Student: The target is a probable redox protein of the C_GCAxxG_C_C family from Fusobacteriaceae: MEKKNLYIKGALNCAETIIDTYNKEHGTKIPVAIGSGMGSGVTCGSLCGAINAGVAIIGFTTGRESHLEENVARSLVNQYMKKCREKYNSEICIDLKNNKITCEEIVDFAYNELNKILKK
The starting binder is this nanobody: QVQLQESGGGLVQAGGSLRLSCAASGSISIFRQLGWYRQAPGKQRELVAVIKRNFEFEADSVKGRFTISRDNAKNTVYLQMDSLRPEDTAVYYCNAVRVYPEVAEYWGQGTQVTVSS

Predicted structure:
Amino acid sequence: MEKKNLYIKGALNCAETIIDTYNKEHGTKIPVAIGSGMGSGVTCGSLCGAINAGVAIIGFTTGRESHLEENVARSLVNQYMKKCREKYNSEICIDLKNNKITCEEIVDFAYNELNKILKK
Amino acid sequence: QVQLQESGGGLVQAGGSLRLSCAASGSISIFRQLGWYRQAPGKQRELVAVIKRNFEFEADSVKGRFTISRDNAKNTVYLQMDSLRPEDTAVYYCNAVRVYPEVAEYWGQGTQVTVSS
């Protein structure tokens, strides 16, 4: 069963919402504050904050901290971004807004795809 | 200094299975990456599978056929290889990467896997 209605207007932004929800559902402690600069398409209508939070979570959970490690997060983000682009034809906040795709809708989709990619 | 020792390689017919083990001389819980690589004659070494903290990742060429796992109590990493094919023939190497307190990388000596048609 997919999660719905995760975004609450006037509270956490879309990116913060995804991180906070992921933490509560899976018992992780990813700093929610990482998402605080991601709202409104990185404040400038660029990469959607909801989608961006998914990228950050994949990096935190599967990435690397040295050049000696495999960067498997790259492959997982590629798969995740393909799903987002298939759904919406763009990951860019301005494009999504112009196509009347709501933040509420994007948050739910991005969160559910994130869980599929991370085998949750 | 941690030492890694692979075992479980050998000759197997196509379609068969093998389980590789990599025994570490110390705790494997300290490693940020645990993994398996392979190198066939005349080819570059390639990633087979890794564990990143609690996430298991298998390369596309082996996904669905190979499974990486570990047993922290035994300080051992495993590679379960099912539905083996002749192109899986290679020397398989165990790898471990530690980041704290200093970055260090460890490799086993390798174990030969030969898959006959």
């Amino acid at each position: 069963m997919e999660k719905k209605n995760l975004y609450i207007k006037g509270a956490l932004n879309c990116a913060e919402t995804i991180i906070d929800t992921y933490n509560k559902e899976h018992g992780t402690k990813i700093p929610v504050a990482i998402g605080s600069g991601m709202g409104s398409g990185v404040t400038c209508g660029s990469l959607c904050g909801a989608i961006n939070a998914g990228v950050a979570i994949i990096g935190f959970t599967t990435g690397r901290e040295s050049h000696l490690e495999e960067n498997v997060a790259r492959s997982l983000v590629n798969q995740y971004m393909k799903k987002c682009r298939e759904k919406y034809n763009s990951e860019i906040c301005i494009d999504l807004k112009n196509n009347k795709i709501t933040c509420e809708e994007i948050v739910d989709f991005a969160y559910n795809e994130l869980n599929k990619i991370l085998k949750k | 200094q941690v030492q890694l020792q692979e075992s479980g390689g050998g000759l197997v017919q196509a379609g068969g299975s093998l389980r590789l083990s990599c025994a570490a001389s110390g705790s494997i819980s300290i490693f940020r990456q645990l993994g398996w690589y392979r190198q066939a004659p005349g080819k570059q070494r390639e990633l087979v599978a890794v564990i990143k903290r609690n996430f298991e990742f298998e390369a596309d060429s082996v996904k669905g056929r190979f499974t990486i796992s570990r047993d922290n109590a035994k300080n051992t990493v495993y590679l379960q290889m099912d539905s083996l094919r002749p192109e899986d023939t290679a020397v398989y190497y165990c790898n471990a990467v530690r980041v704290y307190p200093e970055v260090a990388e460890y490799w086993g000596q390798g174990t030969q896997v030969t898959v006959s048609s």
Numbering each chain sequentially, how does it sit?

Tutor: It covers an acidic target loop and the neighboring helices. In CDR1, R32 forms a salt bridge with target E69, while Q33 and framework residues Y37 and L47 gather around target E70. In CDR2, K52 and R53 pair with target E69 and E65, F55 rests on target T62, L76, L118 and K119, and F57 on V72 and S75. CDR3 lies along target E65 to E69. All structures and outcomes here are model predictions, and experiments might show otherwise.

Student: What does the first step, Q33R/V99G/E105Y, do?

Tutor: It is expected to give a much weaker binder. In the parent, the best design so far, Q33 hydrogen-bonds to the backbone of target E70, while V99 and E105 touch target E65 and L68. The variant has no reliable placement, so the cause is unclear.

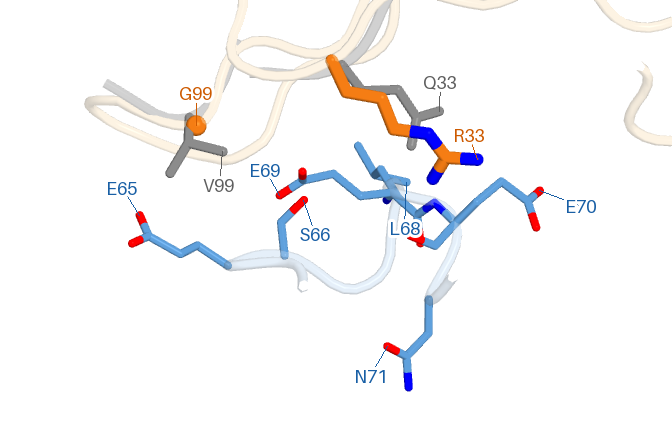
Q33R and V99G overlaid on the parent's pose near target E65, E69 and E70, with old side chains gray, new ones orange and target residues blue. Dashes in these pictures mark polar contacts in a single prediction; some don't hold up in repeat predictions, and the text doesn't count them.

Student: And Q33L/K52Y/V97I?

Tutor: Again a far weaker binder is expected, with no dependable pose. Leucine lacks Q33's polar amide, and tyrosine cannot replace K52's salt bridge to target E69. V97, beside target L68 and E69, also grows, so no single mutation can be blamed.

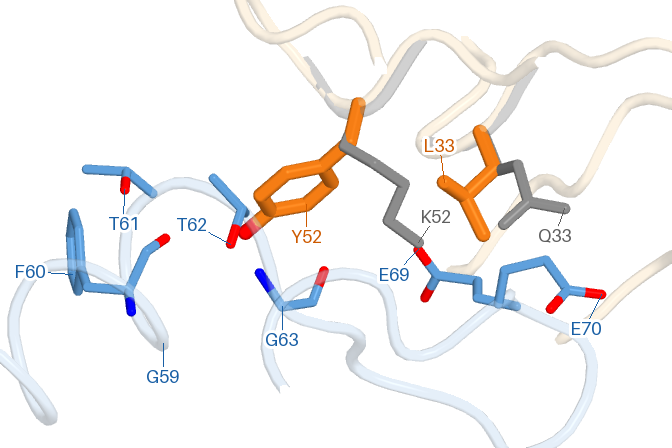
K52Y and Q33L overlaid on the parent's pose near target T62, E69 and E70.

Student: How about V99F/V103D in CDR3?

Tutor: That is expected to be a weaker binder. F99 still meets target E65, and D103 hydrogen-bonds to target S66 but gives up valine's contact with L68. Binder E58 gains a salt bridge to target K119, yet adding negative charge beside an acidic loop may cost more.

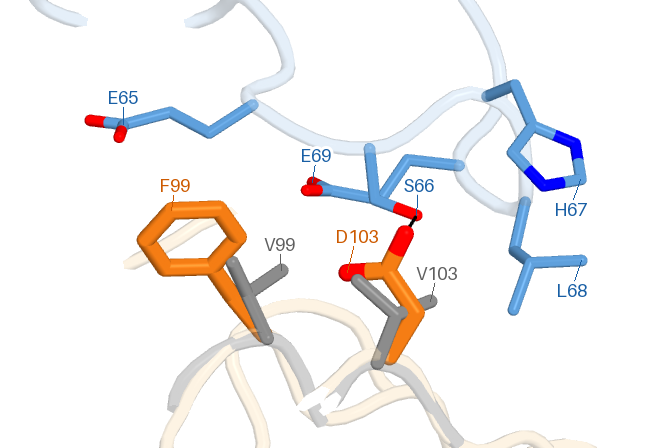
V103D and V99F beside target E65, S66 and L68.

Student: What comes of R32Y/V50P/F55R?

Tutor: Expect a much weaker binder, with no convincing pose. Tyrosine removes R32's charge pairing with target E69, and arginine puts a charge where F55 covered target leucines. V50 only grazed target E70 and V72, but proline could distort its strand.

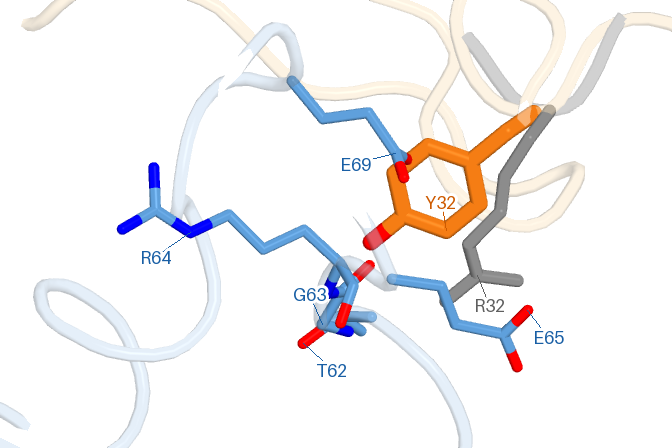
R32Y overlaid on the parent's pose near target G63, E65 and E69.

Student: And K52H/E58I/V97F?

Tutor: The expectation is a weaker binder, and it docks differently. H52 hydrogen-bonds to the backbone of target G27 instead of engaging E69 and E70. F97 meets target K120 instead of L68 and E69, and I58 has no lasting contact. Larger rings may fit the original site poorly.

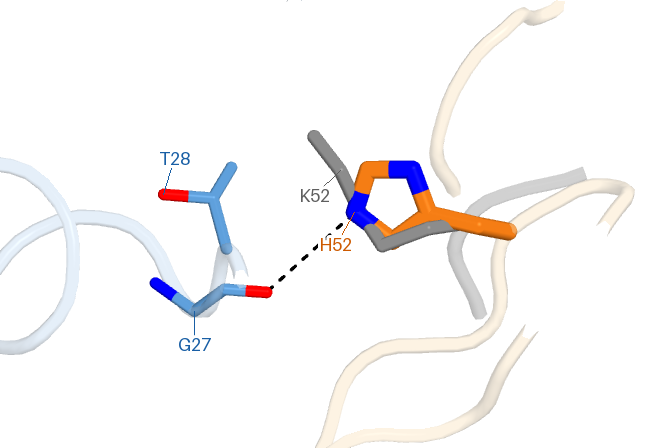
K52H near target G27 and T28, with the old binder overlaid on the new pose.

Student: What about R53Q/V103K?

Tutor: This is expected to be a stronger binder, and it becomes the parent. Q53 trades a salt bridge with target E65 for a hydrogen bond to the backbone of T61. K103 keeps contact with target S66, though not L68. Glutamine may suit the exposed backbone, and lysine the acidic surroundings, but their contributions cannot be separated.

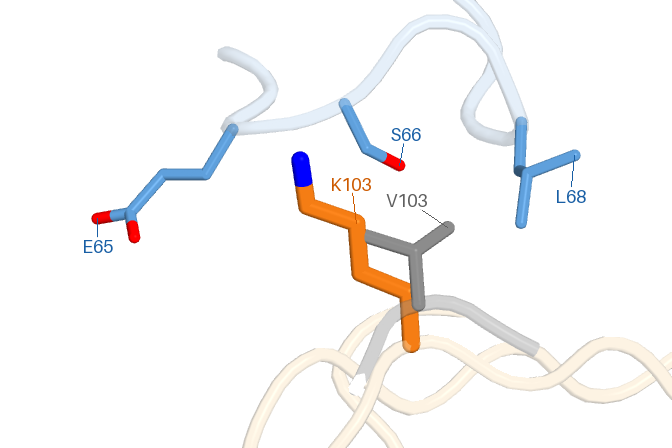
V103K beside target E65, S66 and L68.

Student: Does A104T/E105Q change anything?

Tutor: It is expected to be about an equally strong binder, so the parent stays. Position 104 brushes target L68 before and after, and Q105 leans on it as glutamate did. The charge at 105 seems to matter little.

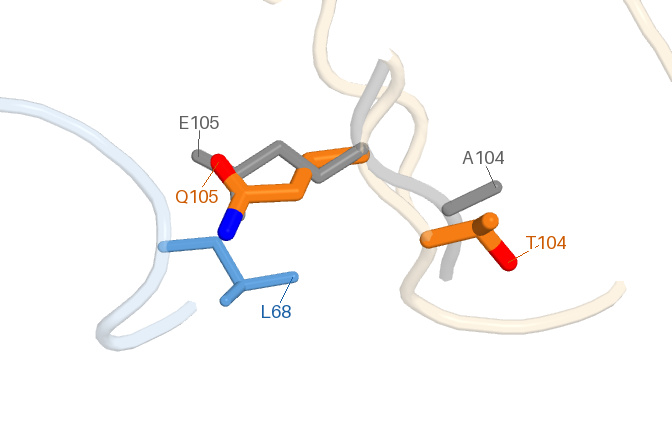
E105Q and A104T next to target L68.

Student: Next is R32V/E56D/V99Y.

Tutor: A weaker binder is expected. Y99 adds hydrogen bonds to target S66 and E69, and D56 adds a salt bridge to target K119. But V32 only touches target E69, losing arginine's salt bridges to E65 and E69 and its hydrogen bond to the G63 backbone. Binder V97 and E105 lose contacts too. The losses apparently outweigh the gains.

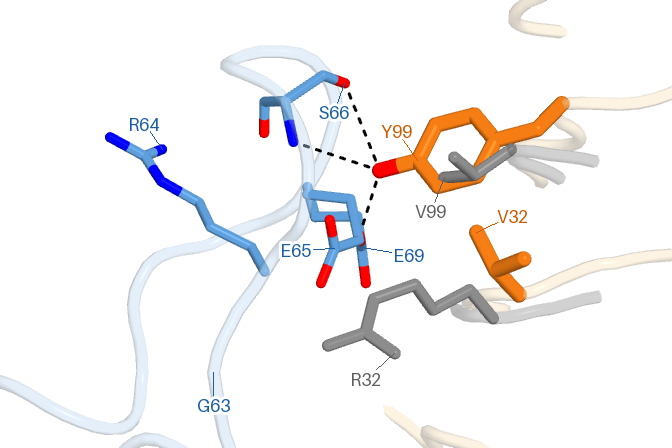
V99Y and R32V near target G63, E65, S66 and E69.

Student: How does K52V/N54D/Y100K fare?

Tutor: It is expected to make a stronger binder, and all three mutations carry forward. V52 keeps lysine's contact with target V72 while giving up T62, E69 and E70. Positions 54 and 100 have no stable target contact before or after. Binder Q53 gains a hydrogen bond to the target G63 backbone, and F57 reaches target L76. Perhaps the compact valine lets CDR2 settle better, though it is not tested alone.

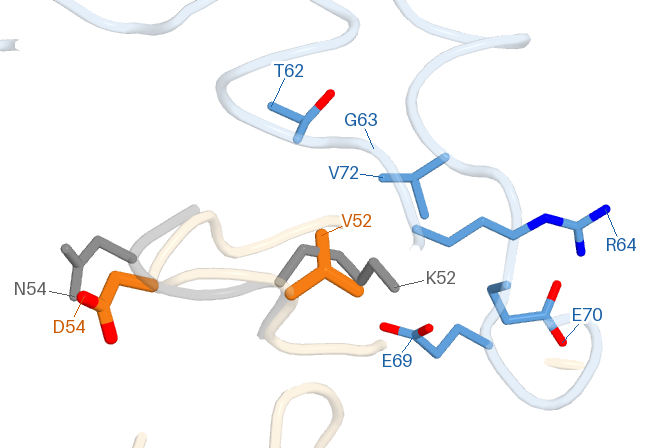
K52V and N54D near target T62, E69, E70 and V72.

Student: What happens with F55W/F57Y?

Tutor: The pair is expected to yield a far weaker binder. W55 gains target T61 but loses K119, and Y57 loses target L76. The hydrogen bonds from binder Q53 to the target F60 and G63 backbone disappear, as does the one from E56's backbone to target K119. Bulkier rings probably push CDR2 out of place.

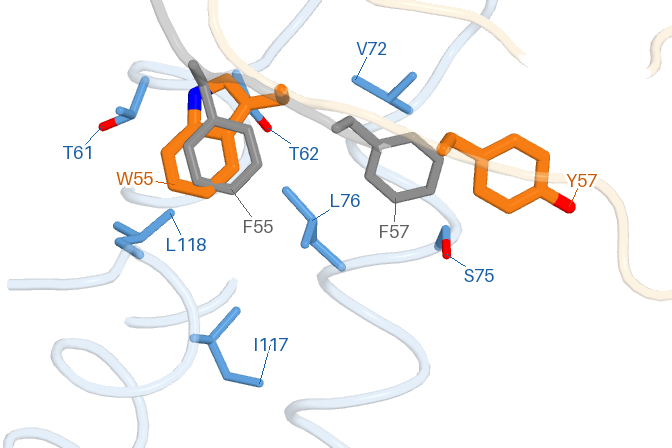
F55W and F57Y against target T62, V72, L76 and L118.

Student: And F55P/E56A/E105D?

Tutor: Here a much weaker binder is expected, without a trustworthy pose. Proline removes F55's ring from target L76 and L118, and may bend the adjacent backbone through which E56 holds target K119. E105 had only skimmed target L68.

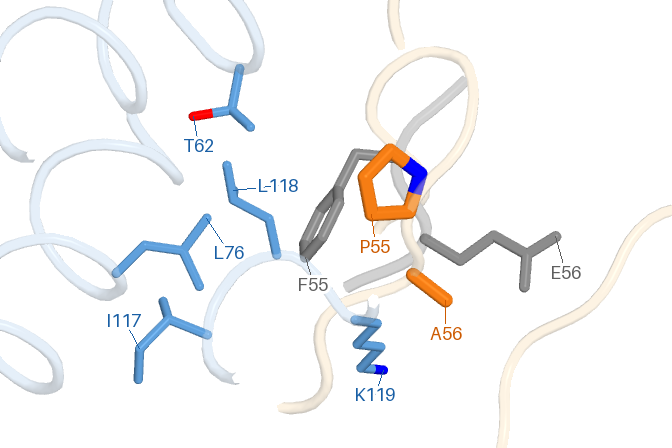
F55P and E56A near target L76, L118 and K119.

Student: What about R32G/F55Y/V99S?

Tutor: It too is expected to be a far weaker binder. Y55 keeps phenylalanine's contacts and adds a hydrogen bond to the target I117 backbone. S99 hydrogen-bonds to target S66 and E69, and binder K100 pairs with target E65. G32, however, hardly reaches target E69. Losing arginine's network is a plausible cause, though burying new hydroxyls could also cost.

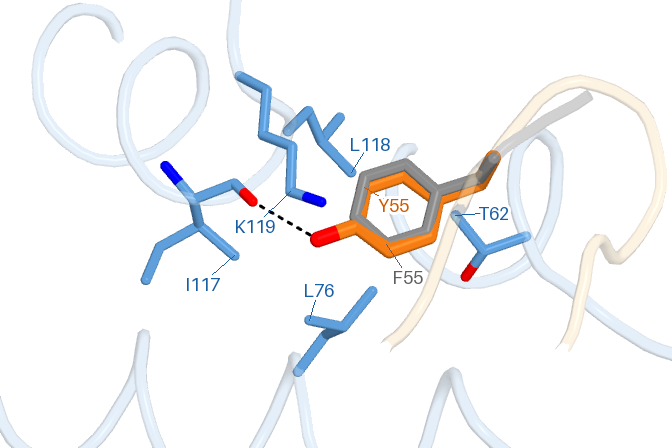
F55Y beside target T62, L76, I117 and L118.

Student: Then R32Y/E56Q/E105R?

Tutor: A much weaker binder is the expectation, and no credible pose emerges. Tyrosine again replaces R32's salt bridges to target E65 and E69. E56 bonded to target K119 through its backbone and E105 was peripheral, which makes position 32 a suspect, without proof.

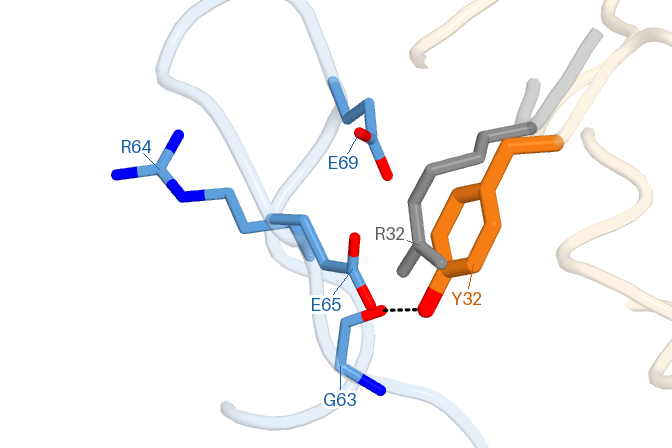
R32Y near target G63, E65 and E69.

Student: And R32H/K103P/E105Q?

Tutor: This one is expected to be a stronger binder and becomes the parent. H32 loses the salt bridges and the target G63 bond, but lies against target R64, E65 and E69 and hydrogen-bonds to E69. P103 keeps contact with target S66, Q105 stays at the edge of L68, and binder V99 sits closer against target E65. A compact hydrogen-bond donor seems sufficient at 32, and proline may stiffen CDR3.

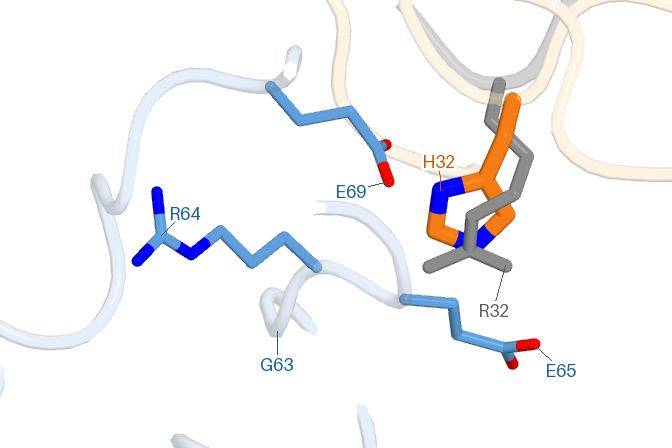
R32H among target G63, R64, E65 and E69.

Student: How does V50I/Q53I/V99F do?

Tutor: Expect a far weaker binder. I50 presses more on target E70 and F99 still touches target E65, but binder V52 loses target V72. Isoleucine's side chain cannot make Q53's hydrogen bonds to the target F60 and G63 backbone, which probably hurts.

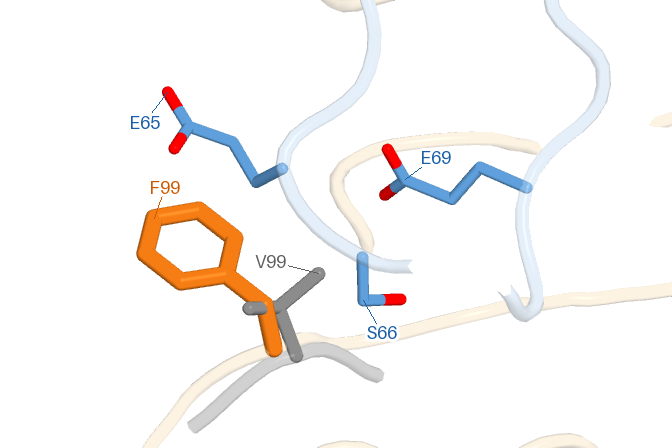
V99F near target E65, S66 and E69.

Student: And F55R/E56K/E58S?

Tutor: The result is expected to be a much weaker binder, with no reliable placement. Arginine replaces F55 on the hydrophobic patch, serine removes E58's salt bridge to target K119, and K56 brings positive charge near that lysine. Each could contribute.

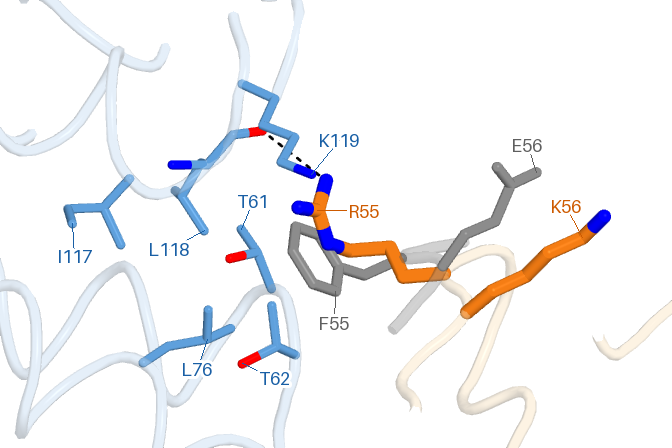
F55R and E56K near target L76, L118 and K119.

Student: Which design is best overall?

Tutor: The one carrying R32H/K52V/R53Q/N54D/Y100K/V103P/E105Q. It has a confidently predicted interface and is expected to be a much stronger binder than the start.
Its sequence is: QVQLQESGGGLVQAGGSLRLSCAASGSISIFHQLGWYRQAPGKQRELVAVIVQDFEFEADSVKGRFTISRDNAKNTVYLQMDSLRPEDTAVYYCNAVRVKPEPAQYWGQGTQVTVSS

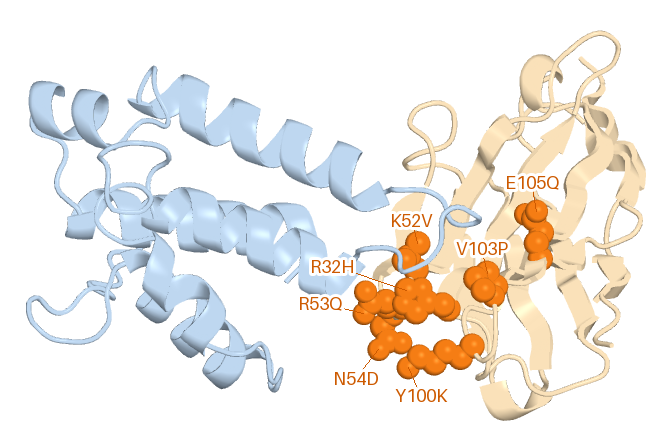
The final complex, with the target pale blue, the binder pale orange and side chains that differ from the start as orange spheres.

Student: So what does this target want from a binder?

Tutor: The predictions favor phenylalanines at binder 55 and 57 over target T62, V72, L76 and L118, with a compact valine at 52. They favor polar partners nearby: glutamine at 53 for the target F60 and G63 backbone, histidine or arginine at 32 for target E69, Q33 and Y37 for target E70, and E56's backbone and E58's acid for target K119. In CDR3, valines at 97 and 99 and proline at 103 fit along the acidic loop.

The predictions argue against replacing F55, rings at 52 or 99, tyrosine or small nonpolar residues at 32, and an acid at 103, though all these mutations came in combinations. Extra salt bridges and hydrogen bonds are not enough in themselves; what seems to count is keeping the aromatic packing and the polar anchors together.